# Mutations in a minibinder against molybdenum cofactor biosynthesis protein B

The starting design is an 89-residue helical minibinder that lays its first two helices against molybdenum cofactor biosynthesis protein B from Pseudomonadota. All structures and binding outcomes here are computed predictions, not assay results.

Target: MSKIDTNLPFLPVRIAVLTVSDSRTLETDTSGAALVARLEGAGHVLADRSIISDDADKIAAQLRKWIADPQVDVVITNGGTGVTGRDVTPEAFESVLEKRIEGFGELFRMLSYRKIGTSTIQSRALAGVAGGTYLFALPGSTGAVKDGWDDILVFQLDSRHRPCNFVELMPRLREGLKGNGHHD

Starting design: DEDEELLEEFETMMRNLASYFEYLVKELERTKDGDKREYYIRRLENVLQSGERVFRFFLRELGEDGREELRRFFESIYSRMRRRFERVQ

Predicted complex (target, then binder):
Amino acid sequence: MSKIDTNLPFLPVRIAVLTVSDSRTLETDTSGAALVARLEGAGHVLADRSIISDDADKIAAQLRKWIADPQVDVVITNGGTGVTGRDVTPEAFESVLEKRIEGFGELFRMLSYRKIGTSTIQSRALAGVAGGTYLFALPGSTGAVKDGWDDILVFQLDSRHRPCNFVELMPRLREGLKGNGHHD
Amino acid sequence: DEDEELLEEFETMMRNLASYFEYLVKELERTKDGDKREYYIRRLENVLQSGERVFRFFLRELGEDGREELRRFFESIYSRMRRRFERVQ
Repeated sequence: MSKIDTNLPFLPVRIAVLTVSDSRTLETDTSGAALVARLEGAGHVLADRSIISDDADKIAAQLRKWIADPQVDVVITNGGTGVTGRDVTPEAFESVLEKRIEGFGELFRMLSYRKIGTSTIQSRALAGVAGGTYLFALPGSTGAVKDGWDDILVFQLDSRHRPCNFVELMPRLREGLKGNGHHD
Repeated sequence: DEDEELLEEFETMMRNLASYFEYLVKELERTKDGDKREYYIRRLENVLQSGERVFRFFLRELGEDGREELRRFFESIYSRMRRRFERVQ
């Protein structure tokens, strides 16, 4: 059974937040603001926050910058995960990810199904790893951001969550890679 | 209603932050190494700042009656954290 073990230390992670939108500003980005409030309310640190248009190359460039940044442990995006021609976040993720966390998208849609029914199949939420960094792509609505955090990430980004969590794995993300002899 | 749900969310977040804050205070009290003490002090400052930012987010989301209740809860929990922080440094 999933539980928070209060005998374990909480280890905050540094999270960069990206809103993918052609039109939003920091003042109007309700989804990004809700995500920031959640991660900070859980005790994590906001490492950076940006809004970038629905342009796969610009998104990928920002993701690579954060993947290379030793001050960023986790990237969470919202927006651009649908199936229209303007929805390009999954393609940007595919261009930078080294490993996919297939279960994230599967679980997101399974839990979302209980709330929105078959509409969930249109959401291309996904996650993965690049370098020592976790990346998660959420849909752009405030409800979807709340769902992704409240139902999944609040637990998996909590070092006290049992039986396992992503934080406990962070020191080992680069194990076994050729040429990774000096990571810390 | 929506305001009640938002207030519950806020209270949960602030209680989480207060719990983490108390953990950090205890670690700071047990730490003699100057570099580690500076790390914990910086973390405590960050938690207080996060509490303020969480408060401002919810303040914009609530109606007028909800804002008054939000302010009372925030002032109660935040002032205790700040006084505790001042005593340990």

On binder helix 1, Glu9 forms a salt bridge with target Arg38, Met13 rests against Arg38 and Gly41, Leu17 covers Gly41, and Tyr20 meets the loop residues Phe10 and Pro12. On helix 2, Arg43 touches target Pro12, while Ser50, Arg53 and Val54 gather around Glu40. Val54 also reaches target Ala37, and Phe57 lies across Ala33, Ala34 and Ala37.

Each mutant is compared with the parent, the best design up to that point.

## S50N

With S50N, predicted binding gets much worse. Binder Ser50 sits against target Glu40, and with asparagine there the model finds no reliable placement for the binder. The larger amide may not fit.

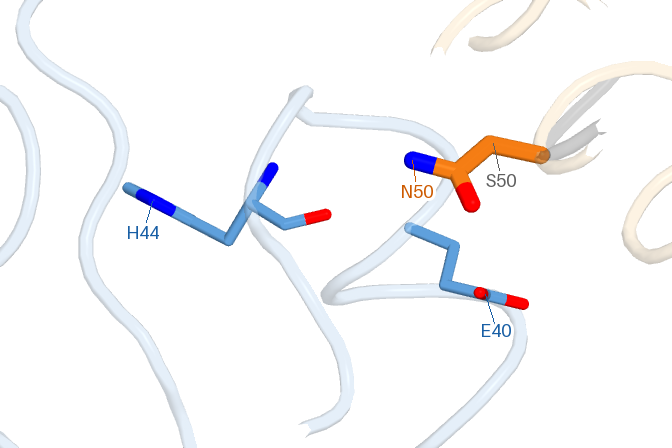
S50N laid onto the parent's pose near Glu40 and His44, with the old side chain gray, the new one orange and target residues blue. Throughout, dashed lines are the polar contacts of just the one model drawn; some don't hold up in repeat predictions, and the text doesn't count them.

## N16L

N16L seems to hurt predicted binding badly. Asn16, on binder helix 1, only grazes target Gly41, yet the mutant has no dependable docking. Leucine cannot hydrogen-bond through its side chain, which could matter beside exposed target backbone.

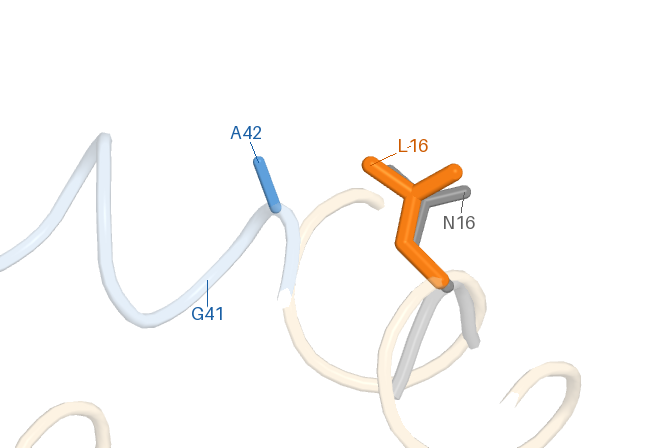
N16L laid onto the parent's pose, with target Gly41 and Ala42.

## S50Y

The S50Y mutant is expected to lose much of the parent's affinity. Serine's contact with target Glu40 gives way to an uncertain binding mode. Tyrosine keeps a hydroxyl, but on a ring probably too bulky for this spot.

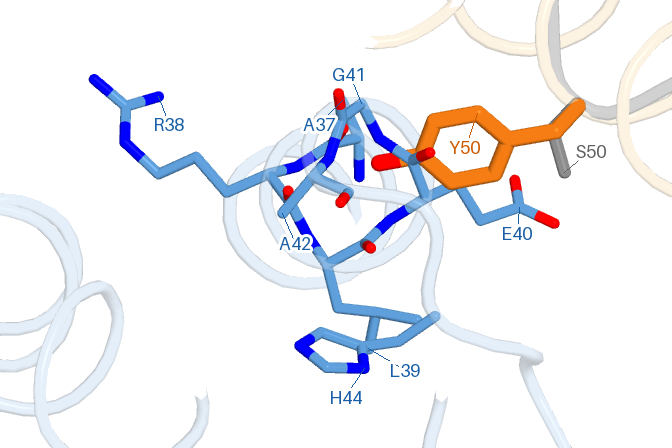
S50Y laid onto the parent's pose, with target residues Ala37 through Ala42 and His44.

## M13L

M13L is a far worse binder than the parent in the prediction. Met13 lies against target Arg38 and Gly41, and the leucine mutant cannot be placed with confidence. A flexible, unbranched chain may follow this shallow surface better than a branched one.

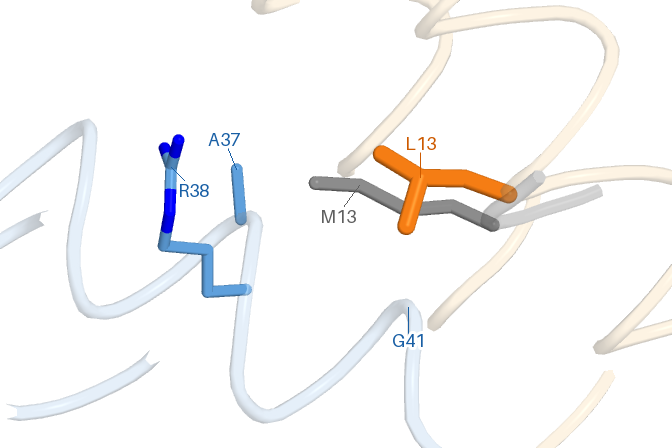
M13L with target Ala37, Arg38 and Gly41.

## S50W

When it comes to S50W, computed binding falls sharply. The largest side chain replaces the small serine beside target Glu40, and no convincing complex emerges. Crowding is again the likely cause.

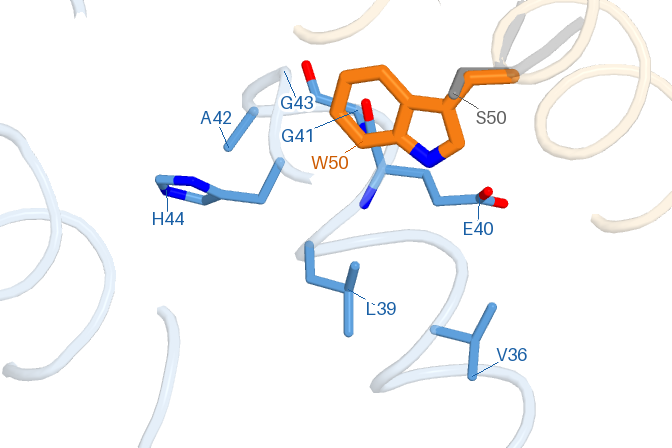
S50W laid onto the parent's pose, with target Val36 and Leu39 through His44.

## F57Y

F57Y seems to help predicted binding. Tyr57, on binder helix 2, covers target Ala33, Ala34 and Ala37 just as phenylalanine does, and their short side chains suit a flat ring. The added hydroxyl may be more comfortable at a solvent-exposed edge, but the unchanged contacts do not explain the gain. This mutant becomes the parent.

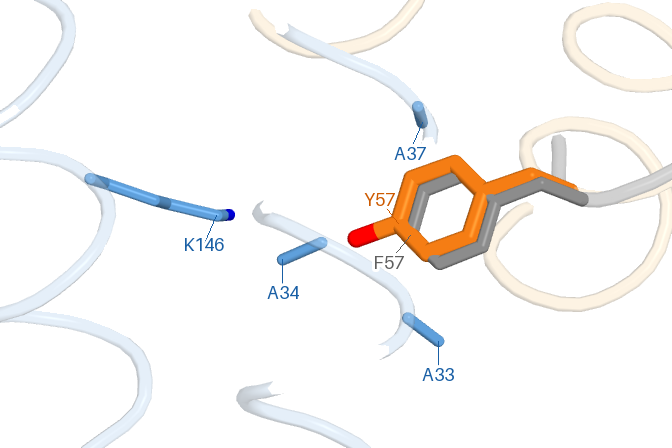
F57Y with target Ala33, Ala34, Ala37 and Lys146.

## S50E

The S50E mutant is predicted to bind far more weakly than the new parent. Where serine nestles against target Glu40, glutamate leaves the docking unresolved. Charge repulsion may contribute, but the neutral replacements fare badly too, so size is the simpler shared explanation.

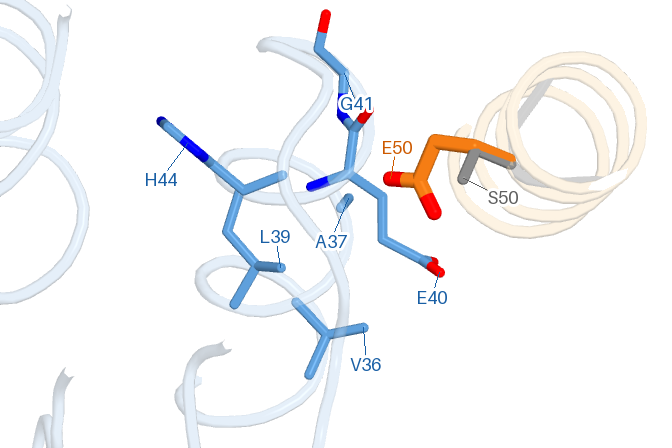
S50E laid onto the parent's pose, with target residues including Ala37, Glu40 and His44.

## R53K

R53K comes out as a much poorer binder in the model. Binder Arg53 both leans on target Glu40 and forms a salt bridge with it, while the lysine mutant has no trustworthy pose. Positive charge alone appears insufficient, perhaps because arginine reaches farther and offers a broader hydrogen-bonding group.

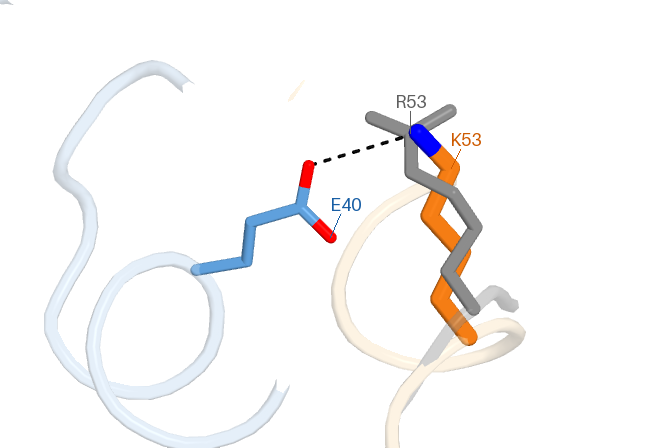
R53K with target Glu40.

## E9S

With E9S, modelled binding deteriorates steeply. Serine is too short and lacks the charge to reproduce the salt bridge from binder Glu9 to target Arg38, and the binder's position becomes uncertain.

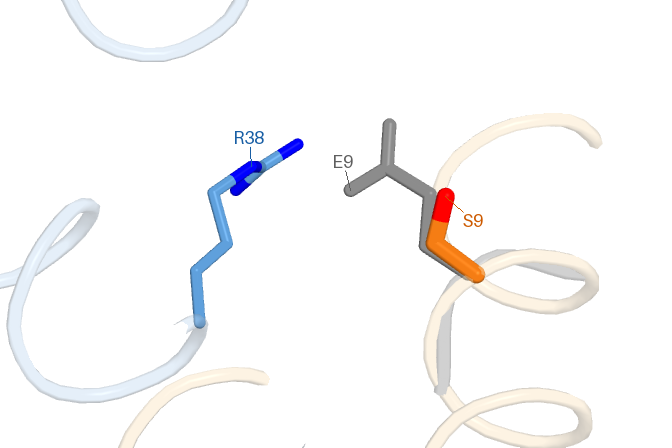
E9S laid onto the parent's pose, with target Arg38.

## E9Q

E9Q looks very damaging to predicted binding. Glutamine keeps roughly the length and shape of glutamate but cannot form its salt bridge with target Arg38, and again no reliable complex results. Together with E9S, this suggests that the negative charge is what matters.

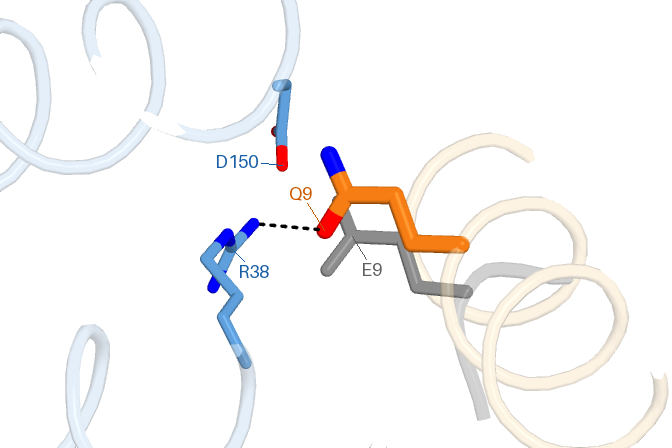
E9Q with target Arg38 and Asp150.

## L17I

The L17I mutant is expected to lose a great deal of affinity. Binder Leu17 covers target Gly41, and isoleucine touches both Gly41 and Glu40. Elsewhere, binder Asn16 loses a hydrogen bond that the parent makes to the backbone of target Ala42, and Tyr20 loses contact with target Phe10. Branching closer to the backbone may shift how helix 1 sits.

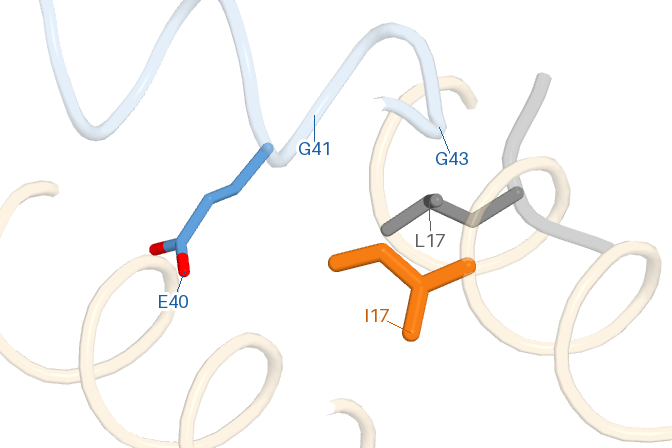
L17I with target Glu40, Gly41 and Gly43.

## E38R

E38R is about as good a binder as the parent, by prediction. Position 38 of the binder, on helix 2, makes no lasting contact with the target as either glutamate or arginine. Binder Arg43 gains a hydrogen bond to the backbone of target Gly43, without evident benefit. The mutation is not kept.

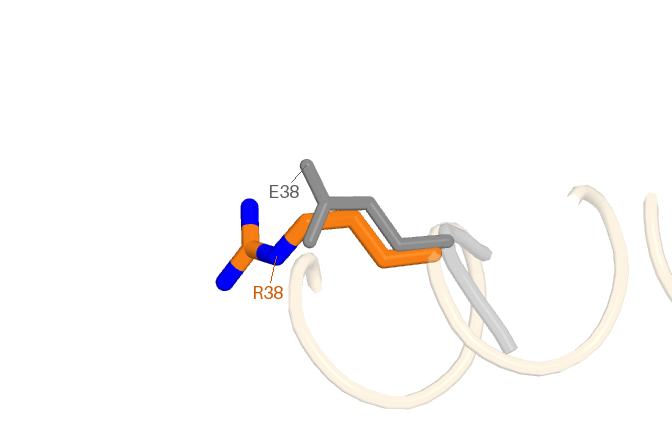
E38R, with no target residue close enough to draw.

## Y20Q

When it comes to Y20Q, predicted binding improves. Binder Tyr20 rests on target Phe10 and Pro12. Glutamine gives up Pro12, keeps Phe10 and adds a hydrogen bond to the backbone of Ala42. Binder Tyr23 also comes to rest on target Pro9, and Arg43 hydrogen-bonds to the backbone of Phe10. The slimmer side chain may let the target loop settle closer. Y20Q joins F57Y in the parent.

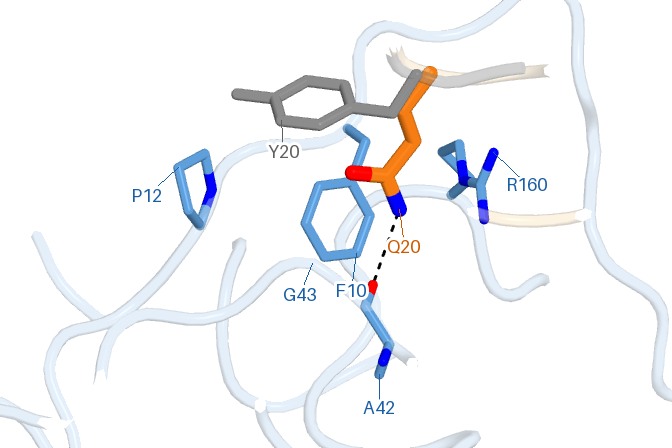
Y20Q with target Phe10, Pro12, Ala42, Gly43 and Arg160.

## Y23F

Y23F seems neutral for predicted binding. On binder helix 1, phenylalanine keeps the tyrosine's contact with target Pro9 and also reaches Leu8. The hydroxyl appears dispensable, and the extra contact brings no clear gain, so the parent retains Tyr23.

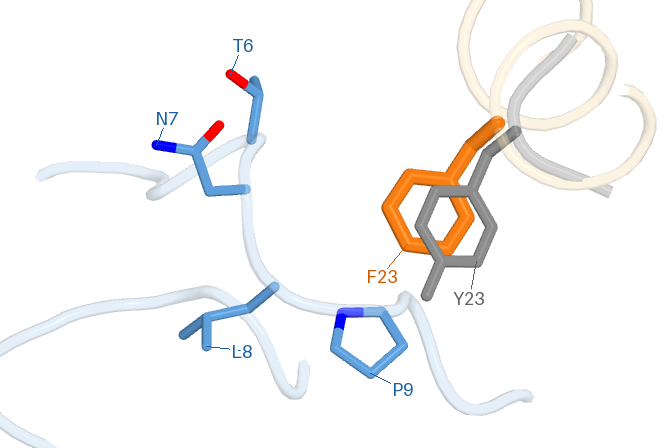
Y23F with target Thr6, Asn7, Leu8 and Pro9.

## Q20E

The Q20E mutant is expected to lose affinity. Glutamate still touches target Phe10, but the hydrogen bond to the Ala42 backbone disappears. Glutamine's amide can donate to a backbone carbonyl and a carboxylate cannot, which plausibly accounts for the decline. Gln20 stays.

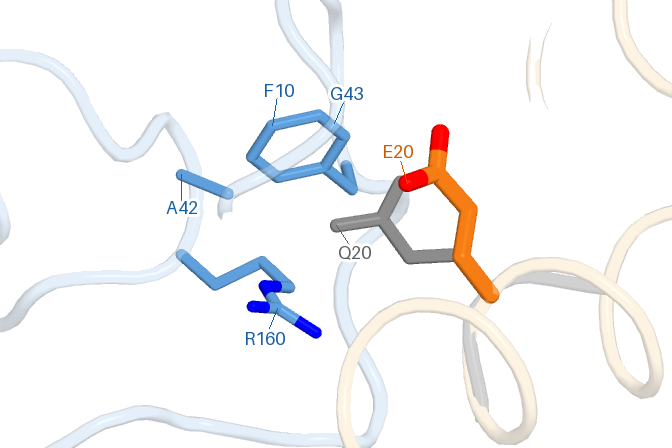
Q20E with target Phe10, Ala42, Gly43 and Arg160.

## L62I

L62I is computed to bind about as well as the parent. Position 62 lies in a binder loop, where neither leucine nor isoleucine engages the target consistently. The mutation is not carried forward.

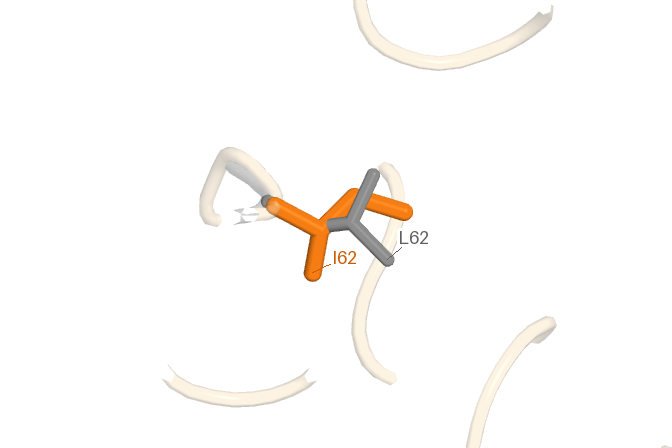
L62I, with no target residue near enough to show.

## The Y20Q/F57Y design

The best design overall is Y20Q/F57Y. It is predicted to bind far better than the starting design, with a confidently modelled interface.

Final design: DEDEELLEEFETMMRNLASQFEYLVKELERTKDGDKREYYIRRLENVLQSGERVFRYFLRELGEDGREELRRFFESIYSRMRRRFERVQ

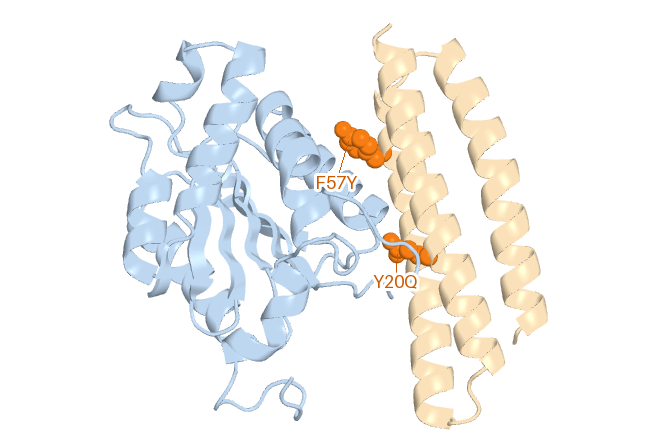
The whole final complex, with the target pale blue, the binder pale orange and the side chains that differ from the start as orange spheres.

## What this target wants from a binder

The predictions favor a close fit along the target helix that carries Ala33 to Ala42, with complementary charges on it. Binder Glu9 pairs with target Arg38, despite lying near the like-charged Asp150, and binder Arg53 pairs with Glu40. Neutralizing the first or swapping the second for lysine is strongly disfavored.

Around target Gly41, the predictions favor the particular shapes of binder Met13 and Leu17, as even conservative replacements are costly. Beside target Glu40, binder Val54 provides contact and position 50 is best left as a small serine, since every larger residue tried fares far worse. Over the target's alanine patch, position 57 does better with tyrosine than with phenylalanine.

Where the target helix ends, the predictions favor neutral amides. Binder Asn16 hydrogen-bonds to the backbone of Gly41 and Ala42, and Gln20 to that of Ala42, so leucine at 16 and glutamate at 20 are best avoided. Binder Arg43 engages the neighboring target loop at Phe10 and Pro12, while either tyrosine or phenylalanine at 23 can cover Pro9. The mutations tried at binder positions 38 and 62, away from the interface, make little predicted difference.